# Point mutations in a minibinder against a Haloarcula DUF7344 protein

The site on this DUF7344 domain-containing protein from Haloarcula posed a problem of mixed chemistry. Its largely helical surface placed leucine, valine, proline and alanine beside aspartates and basic residues, so a binder had to cover nonpolar patches without stripping charged groups of water and leaving them unpaired.

Target sequence: MATHDSETERDGPLPPDVVADLLGDERRRRALEMLDRFDGPVVVGDLARAVLAAKRNVRESAIPDDEVDAVRAELYRDHLPKLTATGVVAYDSMVGTVELRCPEVLPDGQRPIPTDQ

Starting binder, 66 residues: PFKLLEEIYKKGEISEEFYLLIKERLESFSGLSERTREAYIPYFVSQYKKLGDEKAIKKFKKNMIN

Computed backbone of the complex, before any changes:
């Protein structure tokens, strides 16, 4: 099924300053890291809970629902618009899920490593 | 304000509708410096050129979060 295509290539790489902007917010960066650990789409509310639980190093069940709702709102307002506009994350409005589509935007994914580790 | 975007629009490289969508989207982003804002513009324009006007506009609107 040939078309003019299209996809002989993928999108070009994101400009470095865009990548720096996407990674310049701790919560946005943590959300990307959590999405990288999920295998497939995740409901935005579940992402918000996972982000909070990881930040606080507690079980997800320990996070009050109103705090999850606040982070969910922040994700929708401050983080997802940039992530979807750049194609780094896909958002499915029918089911309210997000999925990481460009994991290479994340650095190694481990903690900051001092020189030479 | 968006000097690079204005130049691209005046050259006719993008439609008025897509120009307004880029502008609206960039104005909604928090925490952008002018330099960073001007880095997003080439990326959005490259998507427009790859997809064509109709598809780029549809994709851009689909990615909007309300």
């Amino acid at each position: 099924m040939a078309t003019h295509d299209s996809e002989t290539e993928r999108d070009g790489p994101l400009p470095p300053d865009v990548v720096a902007d996407l990674l310049g917010d701790e919560r946005r960066r943590r959300a990307l890291e959590m999405l990288d650990r999920f295998d497939g789409p995740v409901v935005v509310g579940d992402l918000a809970r996972a982000v909070l639980a990881a930040k606080r190093n507690v079980r997800e069940s320990a996070i009050p629902d109103d705090e999850v709702d606040a982070v969910r709102a922040e994700l929708y307002r401050d983080h997802l618009p940039k992530l979807t506009a750049t194609g780094v994350v896909a958002y499915d409005s029918m089911v309210g899920t997000v999925e990481l589509r460009c994991p290479e935007v994340l650095p190694d994914g481990q903690r900051p490593i001092p020189t030479d580790q | 304000p968006f000097k690079l975007l204005e130049e691209i629009y005046k050259k006719g490289e993008i439609s008025e509708e897509f120009y307004l969508l880029i502008k609206e989207r960039l104005e909604s982003f928090s925490g952008l410096s002018e330099r960073t804002r001007e880095a997003y513009i080439p990326y959005f324009v490259s998507q427009y050129k790859k997809l064509g006007d109709e598809k780029a506009i549809k994709k851009f609107k689909k990615n909007m979060i309300n």

All structures were predictions, and every statement about binding was inferred from them without measurement.

In the starting model, binder helix 3 lay across the site. Arg35 formed a salt bridge with target Asp17, Tyr40 hydrogen-bonded to target Asp21, Tyr43 rested against target Leu14 and Pro15, and Phe44 covered target Ala85. From the binder's loops, Phe29 met target Pro81 and Lys82, while Ile65 lay among target Tyr76, Leu80, Pro81, Thr84 and Tyr91.

Each mutant was made from the best design so far, called the template, and compared with it. Residues belong to the binder unless marked as the target's.

## Asp53→Pro

The Asp53→Pro mutant was predicted to bind more weakly. Asp53, in helix 4, had no lasting contact with the target, yet the mutant could not be placed reliably. Proline lacks the amide hydrogen that a helix needs, so it may have distorted the binder itself.

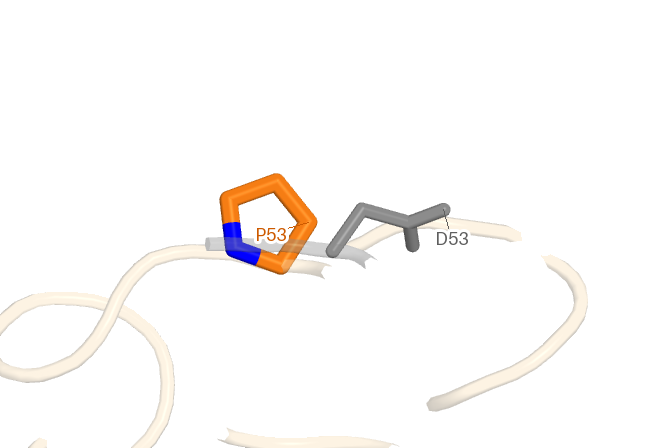
Asp53→Pro, with the old side chain in gray and the new in orange; target residues, blue in other close-ups, are too distant to appear. Here and below, any dashes link polar atoms that lie close in one sampled model; the description keeps to bonds found in a majority of the models.

## Phe44→Asp

Phe44→Asp, in helix 3, was computed to be unfavorable. Aspartate only grazed target Ala85, which the ring had covered, and Tyr43 lost its packing against target Pro15. A short, charged side chain was probably a poor partner for the alanine methyl group.

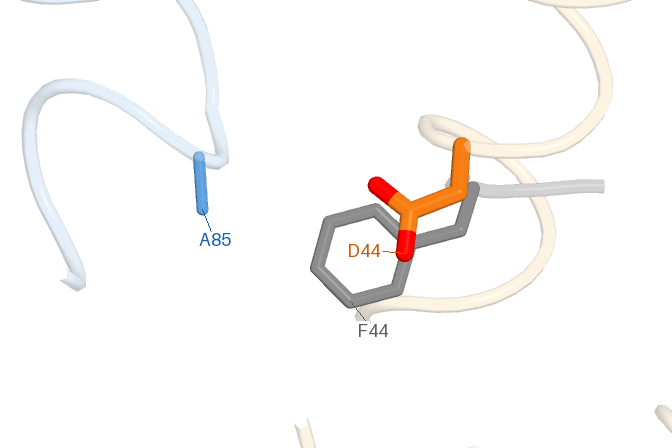
Phe44→Asp beside target Ala85.

## Arg35→Met

By the score, Arg35→Met was far inferior. Methionine could not reproduce the salt bridge from helix 3 to target Asp17, and no dependable binding arrangement emerged. Loss of the charge pair likely contributed.

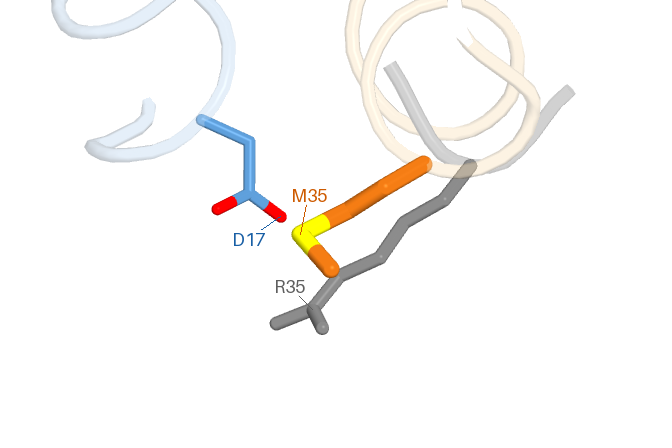
Arg35→Met with target Asp17.

## Glu38→Asn

Glu38→Asn was predicted to bind more tightly and became the template. Neither side chain at this helix 3 position held a persistent contact with the target, so the contacts did not explain the gain. Removing a negative charge may have eased the approach to the site's aspartates.

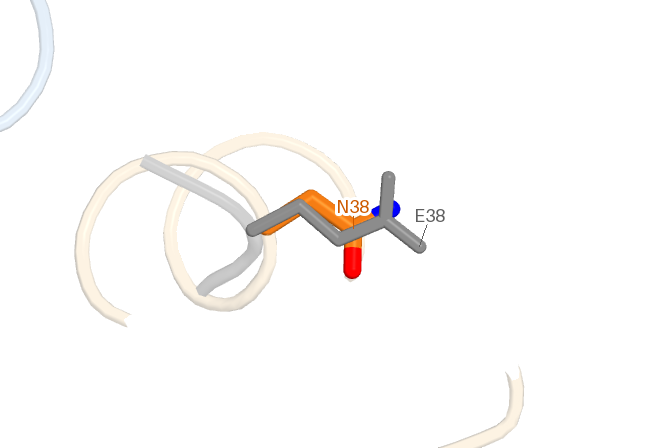
Glu38→Asn, with no target residue near enough to draw.

## Leu32→Phe

Much weaker binding was predicted for Leu32→Phe. In the template, this loop leucine only brushed target Asp21 and Lys82; with phenylalanine, the binder's placement became uncertain. The larger, rigid ring may have lacked room.

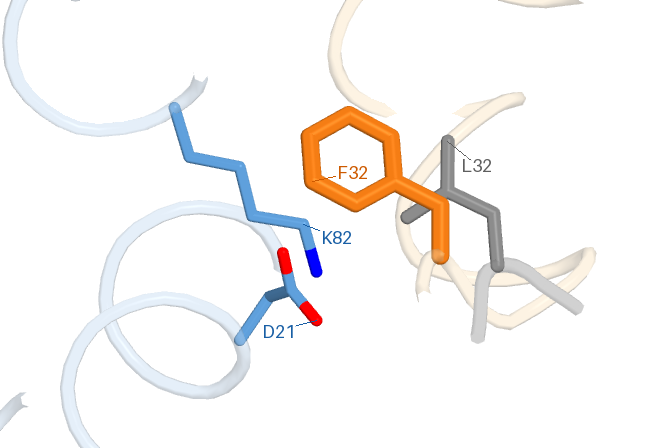
Leu32→Phe overlaid on the template's pose, with target Asp21 and Lys82.

## Phe29→Tyr

The loop mutation Phe29→Tyr was inferior by the score. Tyrosine retained the packing against target Pro81 and Lys82, but the backbone of neighboring Ser30 lost its hydrogen bond to that lysine. Accommodating the added hydroxyl may have shifted the loop.

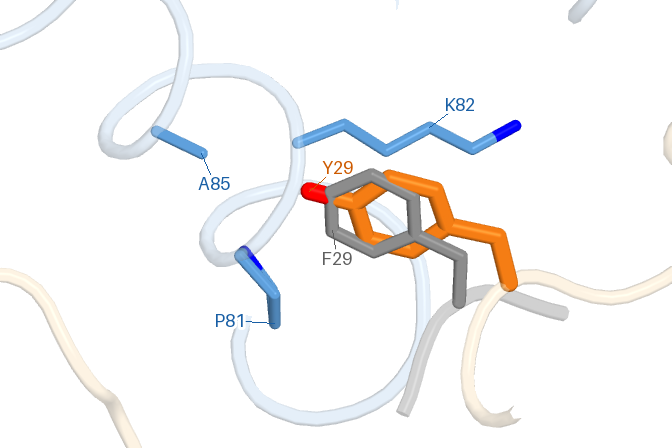
Phe29→Tyr with target Pro81, Lys82 and Ala85.

## Phe29→Leu

Phe29→Leu was predicted to bind more weakly. Leucine lay against target Pro81 and Lys82 as phenylalanine had, leaving no obvious cause. One possibility was that a flat ring suited the proline surface better than a branched chain.

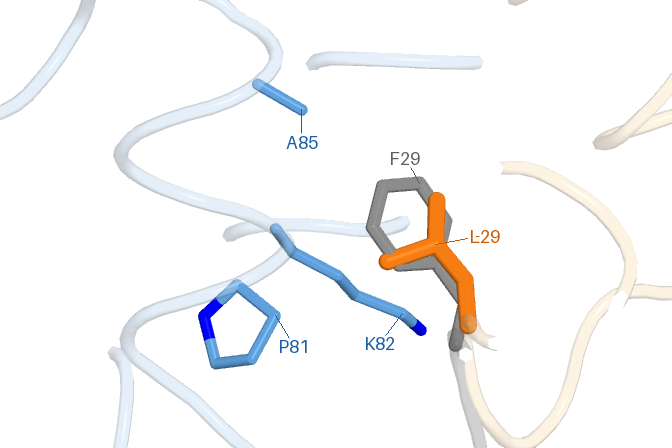
Phe29→Leu beside target Pro81, Lys82 and Ala85.

## Pro42→Arg

Pro42→Arg was computed to be favorable and was carried forward with Asn38. Neither residue engaged the target consistently, suggesting an indirect benefit. Replacing proline may have steadied helix 3 between Tyr40 and Tyr43, or the positive charge may have complemented the acidic surface from a distance.

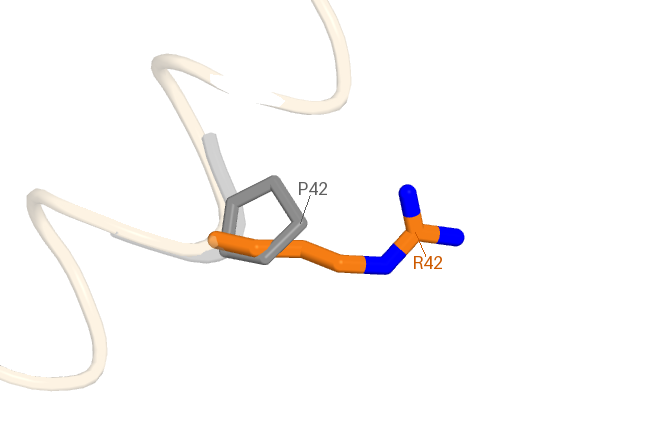
Pro42→Arg, with no target residue within drawing range.

## Gln47→Arg

Predicted binding was essentially unchanged by Gln47→Arg, and the template was retained. In helix 3, arginine kept glutamine's contact with target Asp11 and added a salt bridge, but Lys59 lost its own bridge to that aspartate. One charge pair appeared simply to have replaced another.

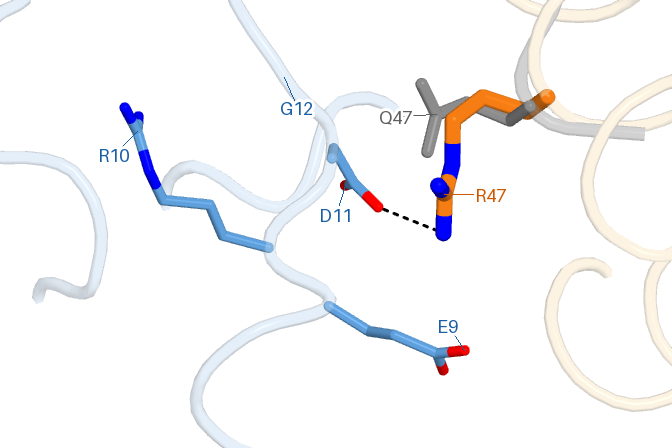
Gln47→Arg with target Glu9, Arg10, Asp11 and Gly12.

## Ala39→Asn

The Ala39→Asn mutant scored as inferior. The helix 3 alanine had skimmed target Pro15, Asp17 and Val18, whereas asparagine packed against the first two and hydrogen-bonded to the aspartate. Elsewhere, Arg25 lost its packing on target Pro81. The larger residue may have gained local contacts at the expense of the overall fit.

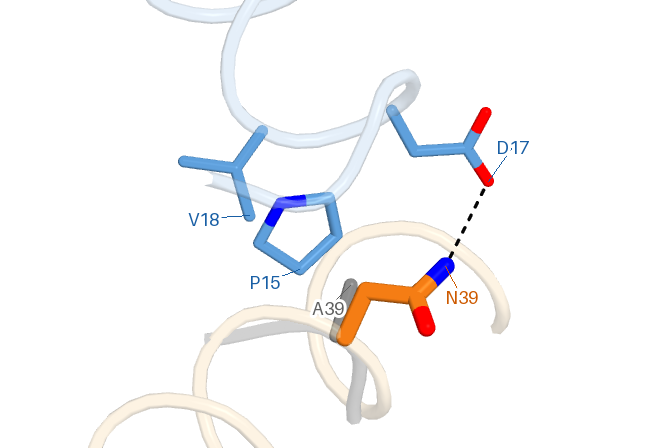
Ala39→Asn with target Pro15, Asp17 and Val18.

## Tyr40→Trp

Tyr40→Trp was computed to be strongly unfavorable. From helix 3, tyrosine had nestled against target Val18, Asp21 and Thr86 while hydrogen-bonding to the aspartate; the mutant gave no trustworthy model of the complex. The bulkier indole, which has no hydroxyl, probably could not satisfy both the packing and the polar geometry.

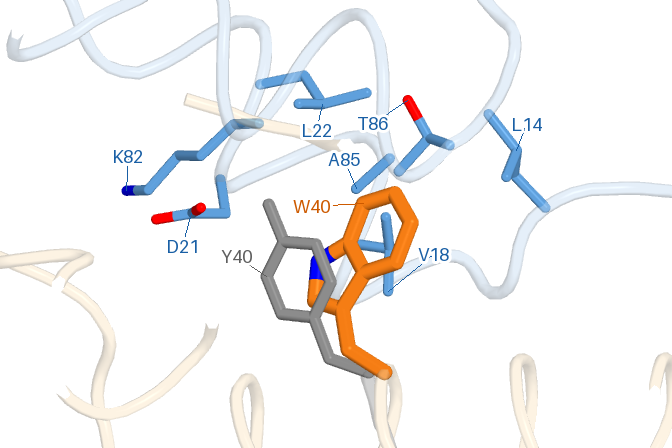
Tyr40→Trp overlaid on the template's pose, among target residues including Val18, Asp21, Lys82 and Thr86.

## Arg35→Lys

Arg35→Lys was about level with the template by the score and was not adopted. Lysine preserved both the packing and the salt bridge with target Asp17. This suggested that the position needed a positive charge on a long chain more than arginine's particular shape.

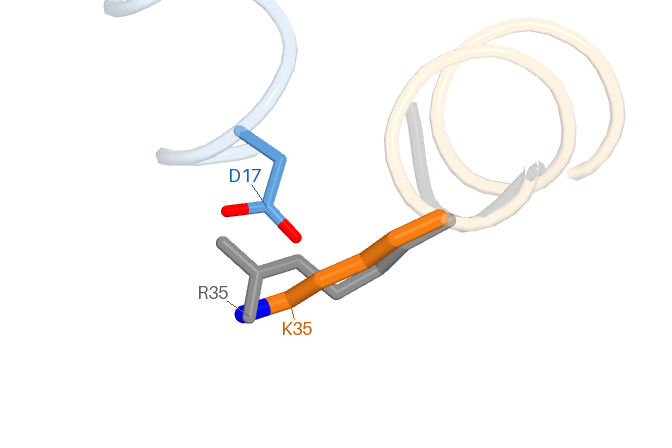
Arg35→Lys beside target Asp17.

## Arg35→Gly

With Arg35→Gly, the binder was predicted to bind more weakly. Glycine scarcely reached target Asp17 and the salt bridge disappeared, although Lys50 gained packing and a salt bridge with target Asp11. That gain might explain why the penalty was milder than for methionine, but the two mutants came from different templates.

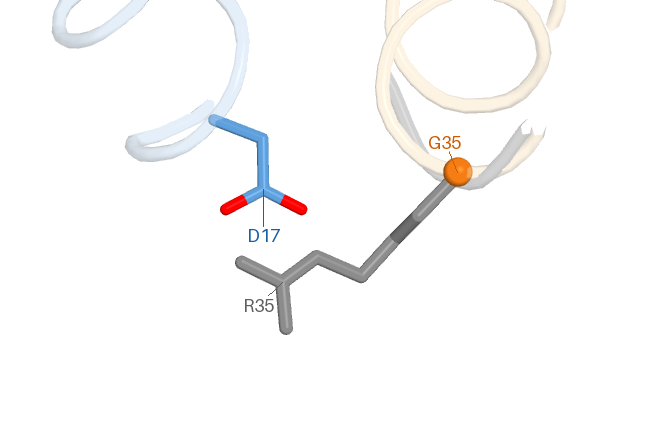
Arg35→Gly with target Asp17.

## Phe44→Tyr

Phe44→Tyr proved markedly inferior by the score. The ring still covered target Ala85, but Arg25 lost its packing on target Pro81 and its hydrogen bonds to that residue's backbone and to target Thr84. The added hydroxyl may have disturbed this neighboring part of the interface.

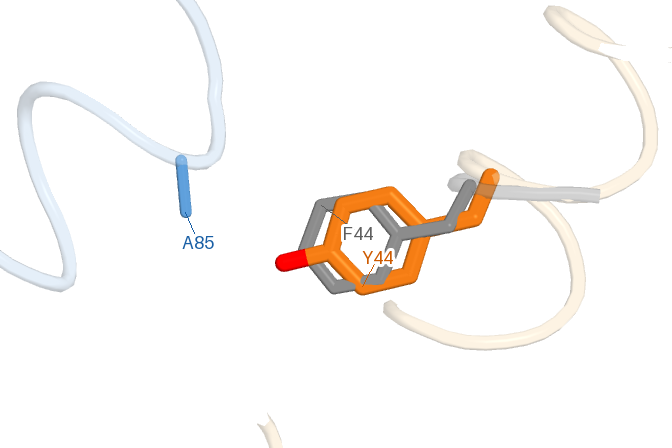
Phe44→Tyr beside target Ala85.

## Met64→Arg

Tighter binding was predicted for Met64→Arg, which joined Asn38 and Arg42 in the template. Methionine, in the C-terminal loop, had no stable target contact. Arginine made only glancing contact with target Tyr91, and Arg25 lost its packing on target Pro81, so the contacts offered little explanation. A charged residue may have suited a solvent-facing position, or the target's net negative charge.

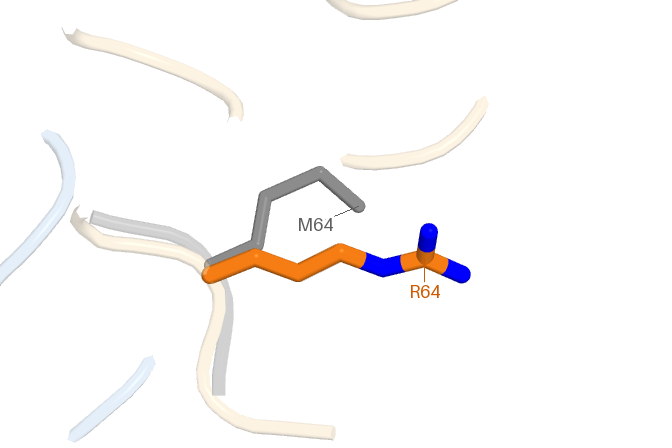
Met64→Arg, with no target residue close enough to be shown.

## Arg25→Met

Arg25→Met, in helix 2, was computed to be roughly neutral and was not kept. Methionine maintained the packing against target Ala85 but gave up the hydrogen bond to target Thr84. That bond apparently contributed little in this template.

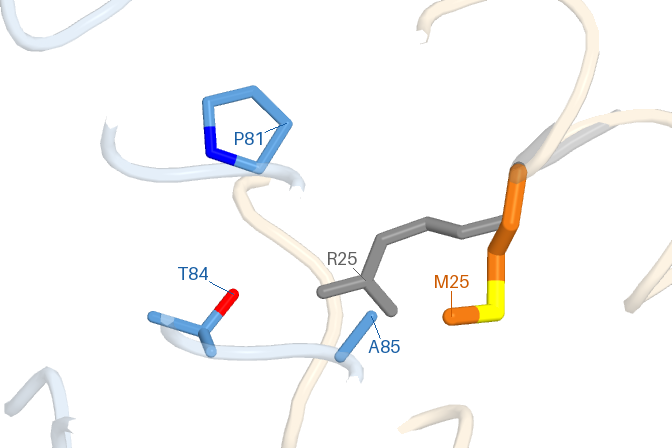
Arg25→Met with target Pro81, Thr84 and Ala85.

## Gln47→Tyr

The Gln47→Tyr mutant was predicted to bind more weakly. Tyrosine lay against target Asp11, which glutamine only brushed in this template, and Lys59 gained a hydrogen bond to the backbone of target Glu9. These added contacts did not account for the decline, though an aromatic ring may have screened the carboxylate from water without balancing its charge.

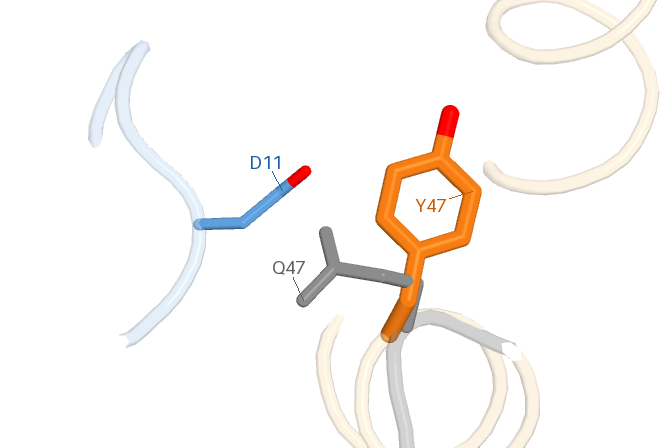
Gln47→Tyr beside target Asp11.

## Phe44→Leu

Phe44→Leu was computed to be highly unfavorable. Without the ring that had covered target Ala85, the binder had no well-defined placement. Together with the aspartate and tyrosine mutants, this suggested that hydrophobicity alone was insufficient and that the shape of an unsubstituted phenyl ring mattered.

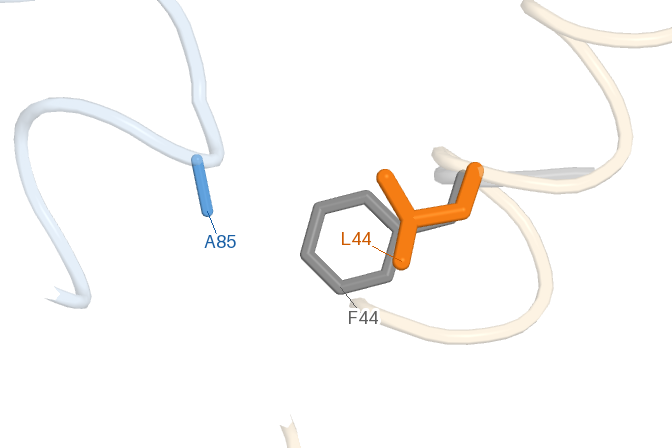
Phe44→Leu overlaid on the template's pose, with target Ala85.

## Arg25→Leu

Arg25→Leu left predicted binding about the same, so arginine stayed. Like methionine, leucine rested on target Ala85 without hydrogen-bonding to target Thr84. Nonpolar contact, which all three side chains could supply, seemed sufficient here.

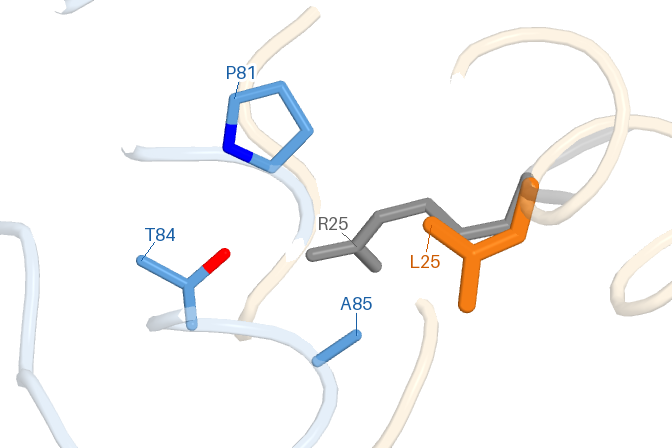
Arg25→Leu with target Pro81, Thr84 and Ala85.

## The resulting design

The best design overall combined Glu38→Asn, Pro42→Arg and Met64→Arg. It was far superior to the starting binder by the score, and its interface was predicted with confidence.

Final sequence: PFKLLEEIYKKGEISEEFYLLIKERLESFSGLSERTRNAYIRYFVSQYKKLGDEKAIKKFKKNRIN

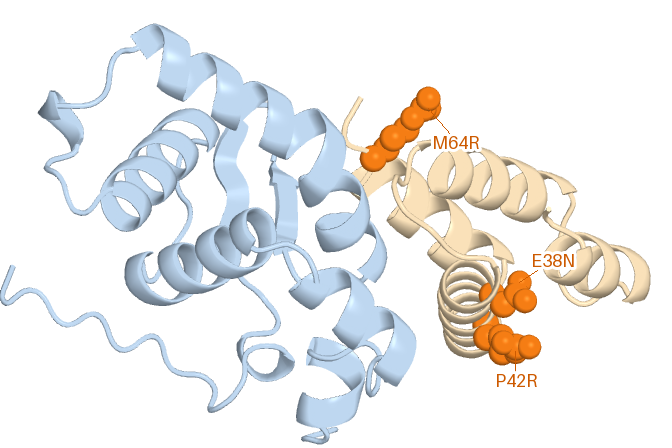
The whole final complex, with the target in pale blue, the binder in pale orange and side chains that differ from the start as orange spheres.

## What the predictions favored

The predictions favored an interface carried by helix 3: arginine or lysine at position 35 for target Asp17, tyrosine at 40 to combine packing with a hydrogen bond to target Asp21, and phenylalanine at 44 over target Ala85. Phenylalanine was also preferred at loop position 29, against target Pro81 and Lys82, whereas position 25 accepted arginine, methionine or leucine. Ser30, Thr36, Tyr43, Lys59, Asn63 and Ile65 completed the modelled interface but were never varied.

The changes to avoid, by these predictions, were removing the charge at 35, enlarging residues 32, 39 or 40, replacing either interface phenylalanine even conservatively, and introducing tyrosine at 47 or proline at 53. Extra contacts alone did not ensure a gain. Every improvement arose at a position with little or no target contact and made the binder's net charge more positive, and one also removed a helical proline. The favored binder thus kept its aromatic contacts and its salt bridge to target Asp17, with less acidic, more basic residues around them.